# Shaping a nanobody against PqqD

Our target is the bacterial peptide chaperone PqqD: MSVDLNSRPRFAAGCRMAENNNQHVLLMPERALRLNGPSLEIVSRCDGKHTVAQIVGELQLLYSKAEPRKVEQDILGYLALLQKERALDFEP

Our starting binder is this nanobody: EVQLVESGGGVVQPGGSLRLSCAASGFTFSSYAMSWVRQAPGKGPEWVSWIMFGEALLFYADSVKGRFTISRDNSKNTLYLQMNSLRPEDTALYYCARDRGGAATDPPAYSSQGTLVTVSS

Structure prediction before any mutation:
Amino acid sequence: MSVDLNSRPRFAAGCRMAENNNQHVLLMPERALRLNGPSLEIVSRCDGKHTVAQIVGELQLLYSKAEPRKVEQDILGYLALLQKERALDFEP
Amino acid sequence: EVQLVESGGGVVQPGGSLRLSCAASGFTFSSYAMSWVRQAPGKGPEWVSWIMFGEALLFYADSVKGRFTISRDNSKNTLYLQMNSLRPEDTALYYCARDRGGAATDPPAYSSQGTLVTVSS
């Protein structure tokens, strides 16, 4: 599963962020995903305006003690998973 | 068949340490984020920690941050939780779960039995 670095992820139809008792979630038609730490930072940037490359770069700065290549691999894998789960669309 | 088998629990005094293991089979372990969830008697599940498949991105609940360390060995299909400076409030049934990088809101369907951790004098 490859995600284009120049694409711009945004929430798919029926998906939105919500917060309940200081717990951020991504609401989807069939389930909700808890958003904590890195997952919150990634999903909050899926606004149709950030490119995948920009998300990777910003997260690498936030998690600068982690190996940058591994941070990128985790972000790309997570975005691909959310695409497979029909939570994100990727715009040119 | 997906299976997750937890081990390493036991009885320990406050301030002690335990290392939990979760052996995975029946799926491509390295393609999934993984989490540790605990459930104290009479309480709902608490997502303690999770780790991405590449091991760079991870999370700890505030209640355990600085005391617990999550790790994984993809070559052994095994997830670990090193628990240090244990407190009575850490007493719970601990189980591992496949994760989507932030844990599902529902308990994992494939966790089977968990491993009991009791912290008491």

The site has a helical part, including target Pro38, Asp74 and Tyr78, and a strand from target Arg31 to Arg34, followed by a loop bearing Asn36. Binder residues in the fifties face the helices, and the binder's long CDR3 loop lies near the strand. Numbering is sequential along each chain, with no antibody scheme. Every structure and binding outcome here is computed rather than measured. Each step makes substitutions in the best design so far.

## Gly54Ala

We begin with Gly54Ala, and the predicted effect is positive. The backbone keeps its hydrogen bond to target Asp74, while the new methyl group rests against target Lys70 and Gln73. Binder Phe53 gains contacts too, so alanine probably helps seat the loop on the helix. We carry it forward.

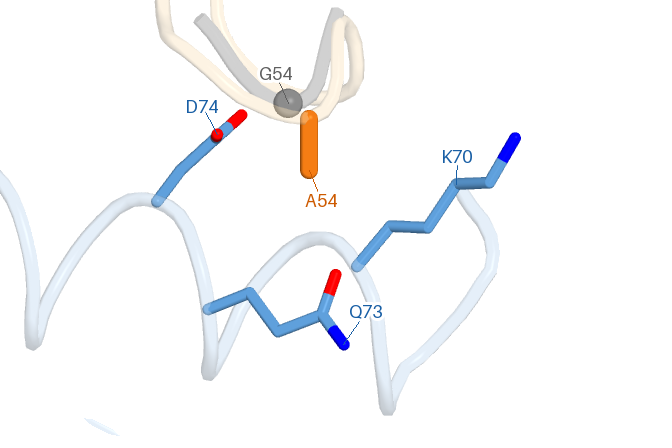
Gly54Ala, with the old side chain gray, the new one orange, and target Lys70, Gln73 and Asp74 blue. Here and below, any dashes link polar atoms that lie close in one sampled model; a bond that most other predictions lack is treated as absent in the text.

## Phe59Asn

With Phe59Asn, the modelled interaction is about unchanged. Asparagine still touches target Asn36 and adds a hydrogen bond to it, perhaps just repaying the loss of the ring. We keep phenylalanine.

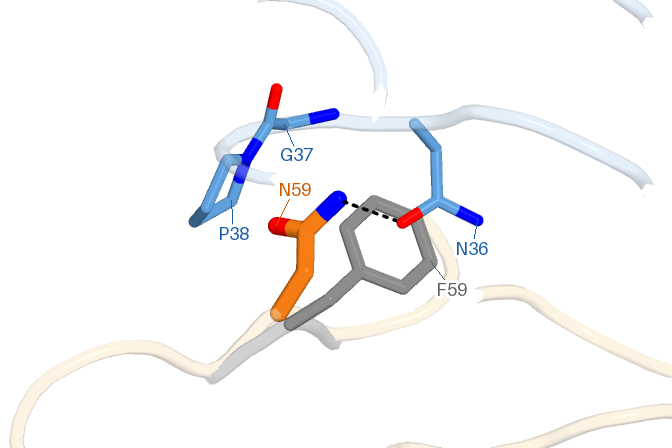
Phe59Asn beside target Asn36, Gly37 and Pro38.

## Phe53His/Asp99Tyr/Gly101Val/Ala104Phe

Next comes Phe53His/Asp99Tyr/Gly101Val/Ala104Phe, whose predicted effect is neutral. Binder Tyr99 and Val101 both reach target Leu33, but position 53 lets go of target Tyr78, and position 104 of target Arg34. Gains and losses may cancel, and we adopt nothing.

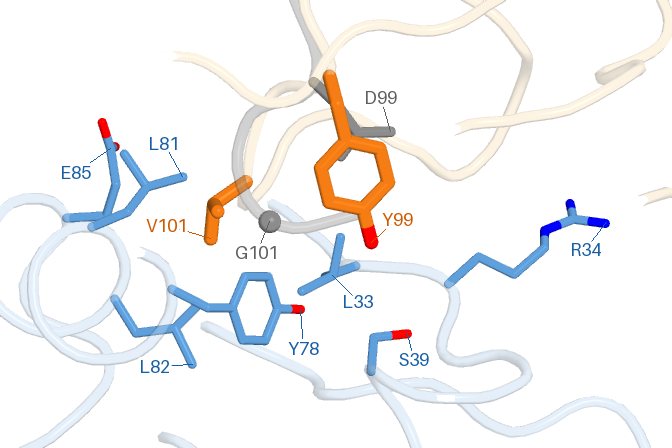
Gly101Val and Asp99Tyr near target Leu33, Tyr78 and Glu85.

## Ala56Gly/Gly101Leu/Thr105Ser/Asp106Ile

Under Ala56Gly/Gly101Leu/Thr105Ser/Asp106Ile, the modelled interaction gets weaker. Leucine finds target Leu33, Leu81 and Glu85, and isoleucine finds target Arg34. However, position 56 loses its packing against target Lys70 and Val71, and binder Trp50 loses a hydrogen bond to target Asn36. We cannot single out a culprit.

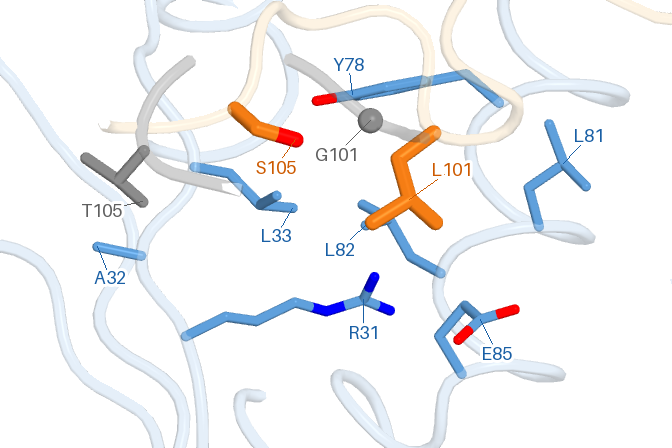
Gly101Leu and Thr105Ser with target Ala32, Leu33 and Leu81.

## Leu57Tyr

For Leu57Tyr, the predicted effect is strongly negative. Leucine nestles among target Pro38, Tyr63, Val71 and Asp74; with tyrosine, the binder cannot be placed reliably. This largely nonpolar pocket probably has no room for a longer, rigid ring with a polar tip.

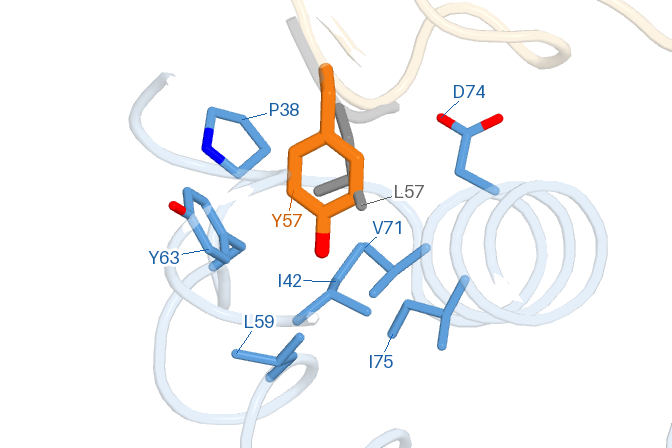
Leu57Tyr among target Pro38, Tyr63, Val71 and Asp74.

## Gly101Met/Ala104Glu/Asp106Gly/Pro108Gly

Gly101Met/Ala104Glu/Asp106Gly/Pro108Gly leaves the modelled interaction much as it was. Methionine meets target Tyr78, position 104 leaves target Arg34, and positions 106 and 108 still make no lasting contact. Salt bridges appear elsewhere, to target Lys70 and Arg34, without net benefit, so we set this aside.

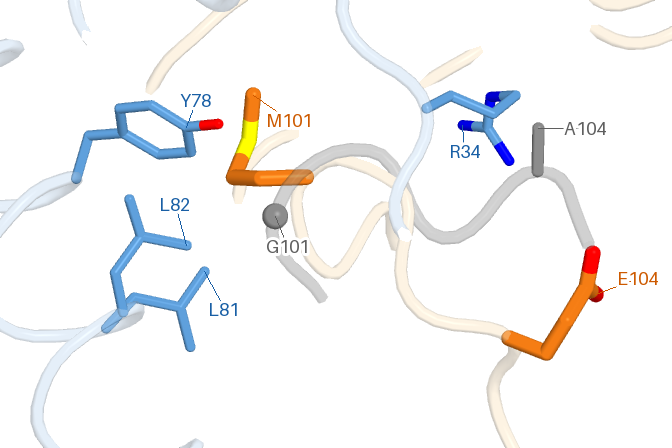
Gly101Met and Ala104Glu near target Arg34 and Tyr78.

## Gly101Lys

Now take Gly101Lys alone: the predicted effect is negative. Glycine only grazes the target around Leu33, Tyr78 and Leu81, whereas lysine leans on that tyrosine. Bringing a charge into such greasy surroundings may cost more than the contact returns.

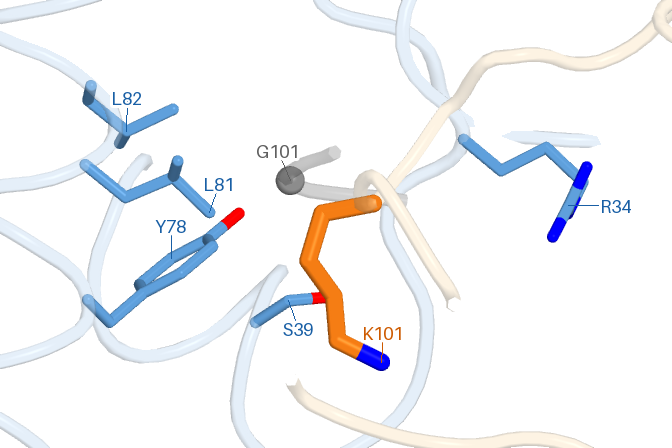
Gly101Lys facing target Arg34, Tyr78 and Leu81.

## Gly102Val

One position along, Gly102Val has essentially no predicted effect. Glycine's backbone hydrogen bond to target Arg34 gives way to a light touch on target Leu33 and Arg34. The contacts do not explain why that loss is tolerated. Glycine stays.

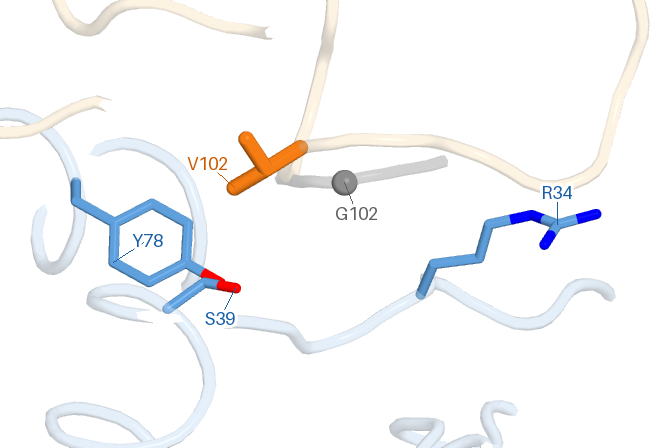
Gly102Val with target Arg34, Ser39 and Tyr78.

## Ala54Gly/Ala56Gly/Gly101Asp/Thr105Ser

With Ala54Gly/Ala56Gly/Gly101Asp/Thr105Ser, the modelled interaction gets far weaker. Both glycines still bond to target Asp74, but the methyl packing against target Lys70, Val71 and Gln73 is gone, and aspartate finds no stable partner. A looser loop and an unpaired charge could both contribute.

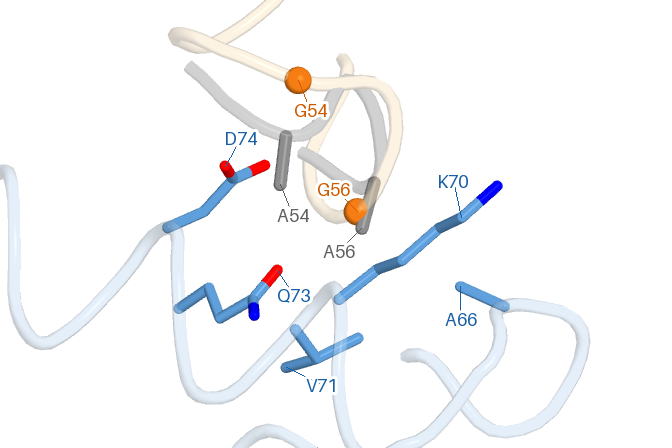
Ala56Gly and Ala54Gly against target Lys70, Val71, Gln73 and Asp74.

## Arg100Tyr

Arg100Tyr is neutral in its predicted effect. It removes a positive charge near target Arg31 and lays a ring against that residue and target Leu33, Leu81 and Glu85. The chemistry looks attractive, so the contacts leave this result unexplained. We retain arginine.

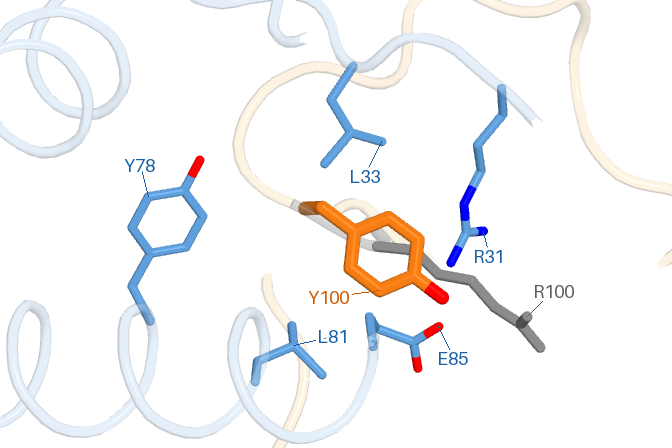
Arg100Tyr among target Arg31, Leu33, Leu81 and Glu85.

## Phe53Pro

When we try Phe53Pro, the modelled interaction gets stronger. Phenylalanine covers target Asp74, Gly77 and Tyr78, while proline hardly reaches Asp74, so contacts cannot account for the gain. Proline restricts the backbone and may favor a loop shape that suits the helix. This becomes the best design so far.

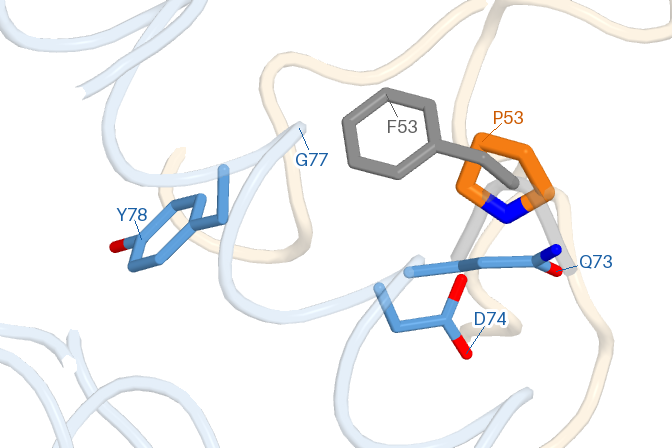
Phe53Pro beside target Asp74, Gly77 and Tyr78.

## Leu57Tyr/Leu58Tyr/Arg100Met/Ala104Leu

Leu57Tyr/Leu58Tyr/Arg100Met/Ala104Leu has a large negative predicted effect. No dependable arrangement of the complex emerges, so we have no new contacts to read. Tyrosine in binder Leu57's pocket is the likely cause, since it does the same alone.

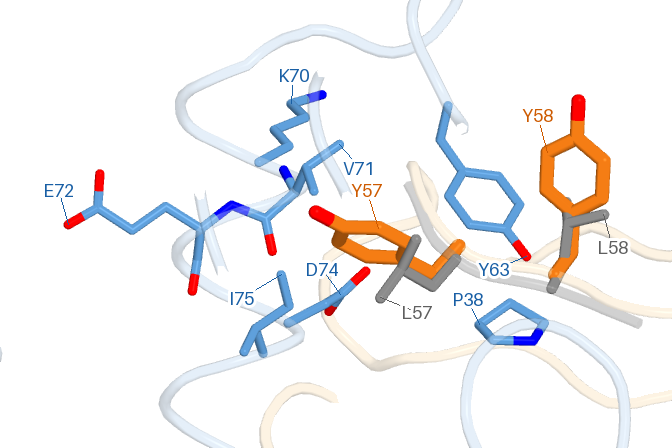
Leu57Tyr and Leu58Tyr, laid onto the earlier design's pose, near target Pro38, Tyr63 and Val71.

## Trp50Ser

Trp50Ser makes the modelled interaction weaker. Tryptophan hydrogen-bonds to target Asn36 and spreads over target Pro38 and Ser39. Serine holds none of these. It can form hydrogen bonds, but is presumably too short to span the gap.

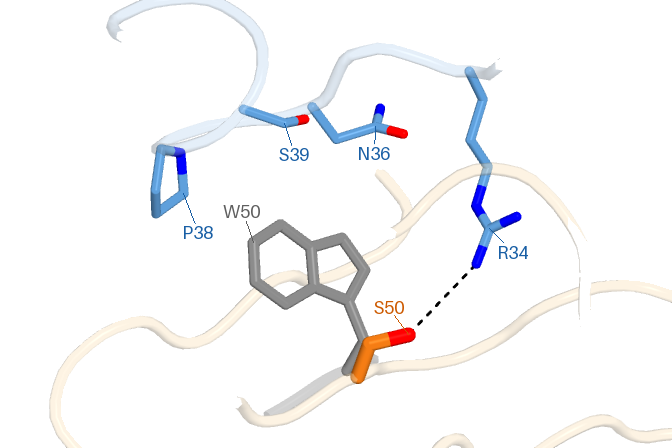
Trp50Ser opposite target Asn36, Pro38 and Ser39.

## Ala54Gly/Arg100Pro/Ala103Asn/Ala109Pro

For Ala54Gly/Arg100Pro/Ala103Asn/Ala109Pro, the predicted effect is negative. Binder Pro100 picks up target Tyr78 and Leu81, but position 54 loses target Lys70, and position 103 gives up both its packing and its backbone bond to target Arg34. Either site could matter; position 109 has no regular partner before or after.

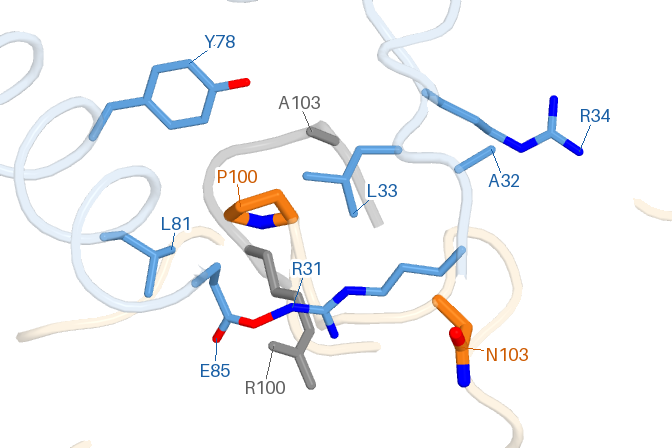
Arg100Pro and Ala103Asn with target Arg31, Arg34, Tyr78 and Leu81.

## Pro53Phe/Ala54Ser/Glu55Gly/Ala56Gly

After Pro53Phe/Ala54Ser/Glu55Gly/Ala56Gly, the modelled interaction holds roughly steady. Phenylalanine regains its old packing, while both glycines lose contact. Serine stays against target Lys70 and adds hydrogen bonds to that residue's backbone and to target Asp74, possibly offsetting losses nearby. None of this is carried forward.

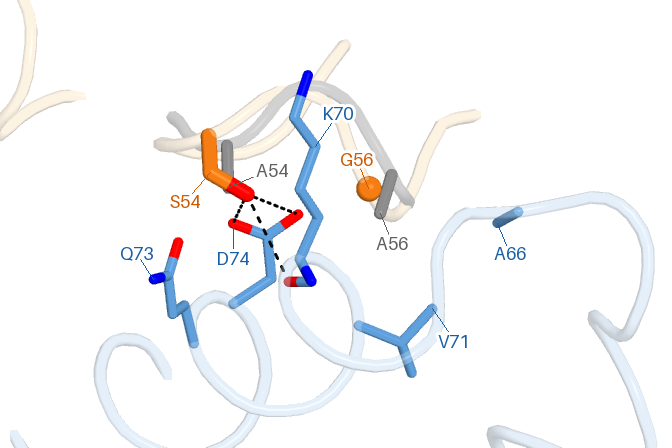
Ala56Gly and Ala54Ser near target Lys70, Val71 and Asp74.

## Ala54Gly/Arg100Val/Ala103Ile/Thr105Glu

We turn to Ala54Gly/Arg100Val/Ala103Ile/Thr105Glu, and the modelled interaction gets weaker. Position 54 again releases target Lys70, position 103 loses its backbone bond to target Arg34, and position 105 comes off target Ala32 and Leu33. Valine adds little. The binder seems to loosen at both helix and strand.

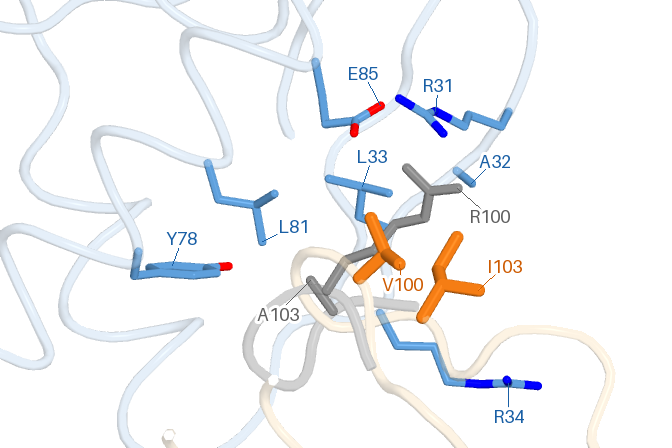
Ala103Ile and Arg100Val beside target Leu33, Arg34 and Leu81.

## Glu55Gly/Phe59Asn/Ala103Thr/Ala104Ile

With Glu55Gly/Phe59Asn/Ala103Thr/Ala104Ile, the predicted effect is positive. Binder Gly55 preserves the backbone bond to target Asp74, and binder Asn59 bonds to target Asn36 while touching target Gly37 and Pro38. Threonine loses alanine's hold on the strand, but binder Ile104 now lies along target Ala32 to Arg34, pairing backbones with Ala32. Binder Asp99 also gains a salt bridge to target Arg34.

Beta-branched residues such as isoleucine favor extended backbones, which may suit this pairing. Still, Phe59Asn alone was neutral earlier and the others are not isolated, so credit goes to the set. We carry all four forward.

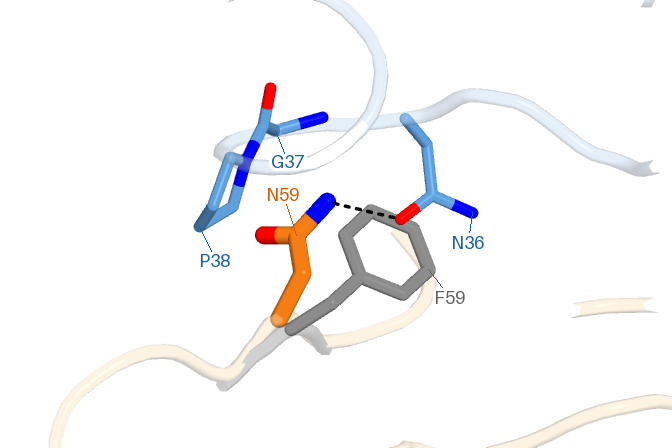
Phe59Asn with target Asn36, Gly37 and Pro38.

## Ala56Arg/Gly102Asp/Thr103Met/Thr105Phe

Ala56Arg/Gly102Asp/Thr103Met/Thr105Phe makes the modelled interaction much weaker. Arginine loses alanine's contact with target Val71 and puts a positive charge beside target Lys70. Meanwhile, the backbone bonds to the target strand slip from binder positions 102 and 104 to 101 and 103. Repulsion, the shifted pairing, or both may be responsible.

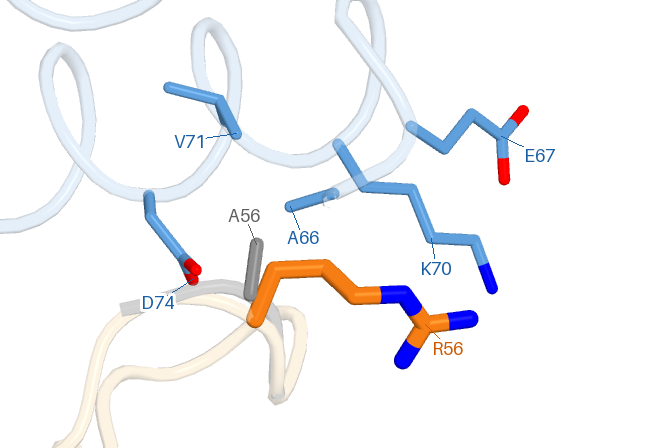
Ala56Arg near target Ala66, Lys70 and Asp74.

## Thr103Val

For Thr103Val, the predicted effect is negligible. Swapping a hydroxyl for a methyl firms up contact with target Leu33, but binder Thr105 loses its hydrogen bond and packing with target Ala32. It looks like an even trade, and threonine stays.

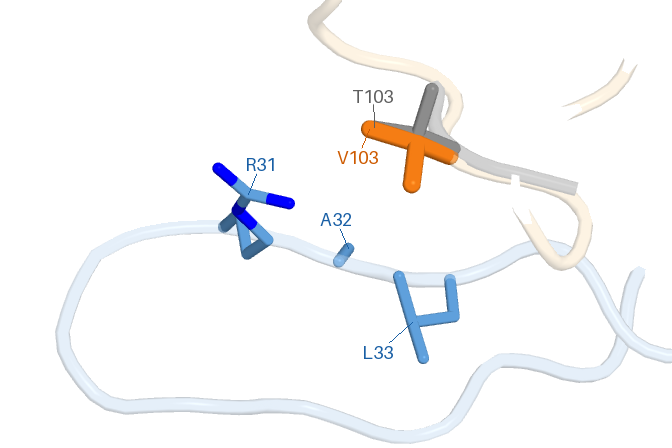
Thr103Val alongside target Arg31, Ala32 and Leu33.

## Phe53Pro/Gly54Ala/Glu55Gly/Phe59Asn/Ala103Thr/Ala104Ile

These substitutions give the best design overall: EVQLVESGGGVVQPGGSLRLSCAASGFTFSSYAMSWVRQAPGKGPEWVSWIMPAGALLNYADSVKGRFTISRDNSKNTLYLQMNSLRPEDTALYYCARDRGGTITDPPAYSSQGTLVTVSS

Its modelled interaction is far stronger than the starting nanobody's, and its interface is predicted with confidence.

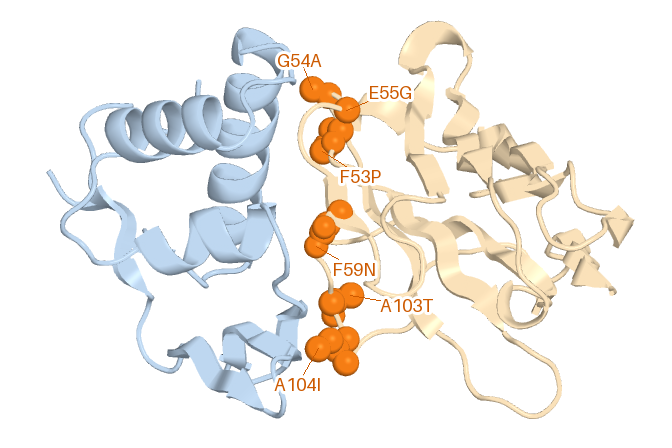
The whole final complex, with the target pale blue, the binder pale orange, and side chains that differ from the start as orange spheres.

So what does this target want? At the helices, the predictions favor a compact binder loop whose backbone, from 54 to 57, hydrogen-bonds to target Asp74. They favor proline at 53, small side chains such as alanine at 54 and 56, and leucine in the pocket at 57. Around target Asn36 and Pro38, they favor a broad tryptophan at binder position 50 and accept asparagine or phenylalanine at 59.

At the strand, the favored design pairs backbones through binder Gly102 and Ile104, supported by binder Thr105 and by an acidic side chain at 99 facing target Arg34. Extra packing from binder positions 100 and 101 brings no evident predicted gain.

The predictions argue against tyrosine at binder position 57, shrinking 50 to serine, lysine at 101 and returning 54 to glycine. More tentatively, because it appears only alongside other substitutions, they also discourage a positive charge at 56, next to target Lys70.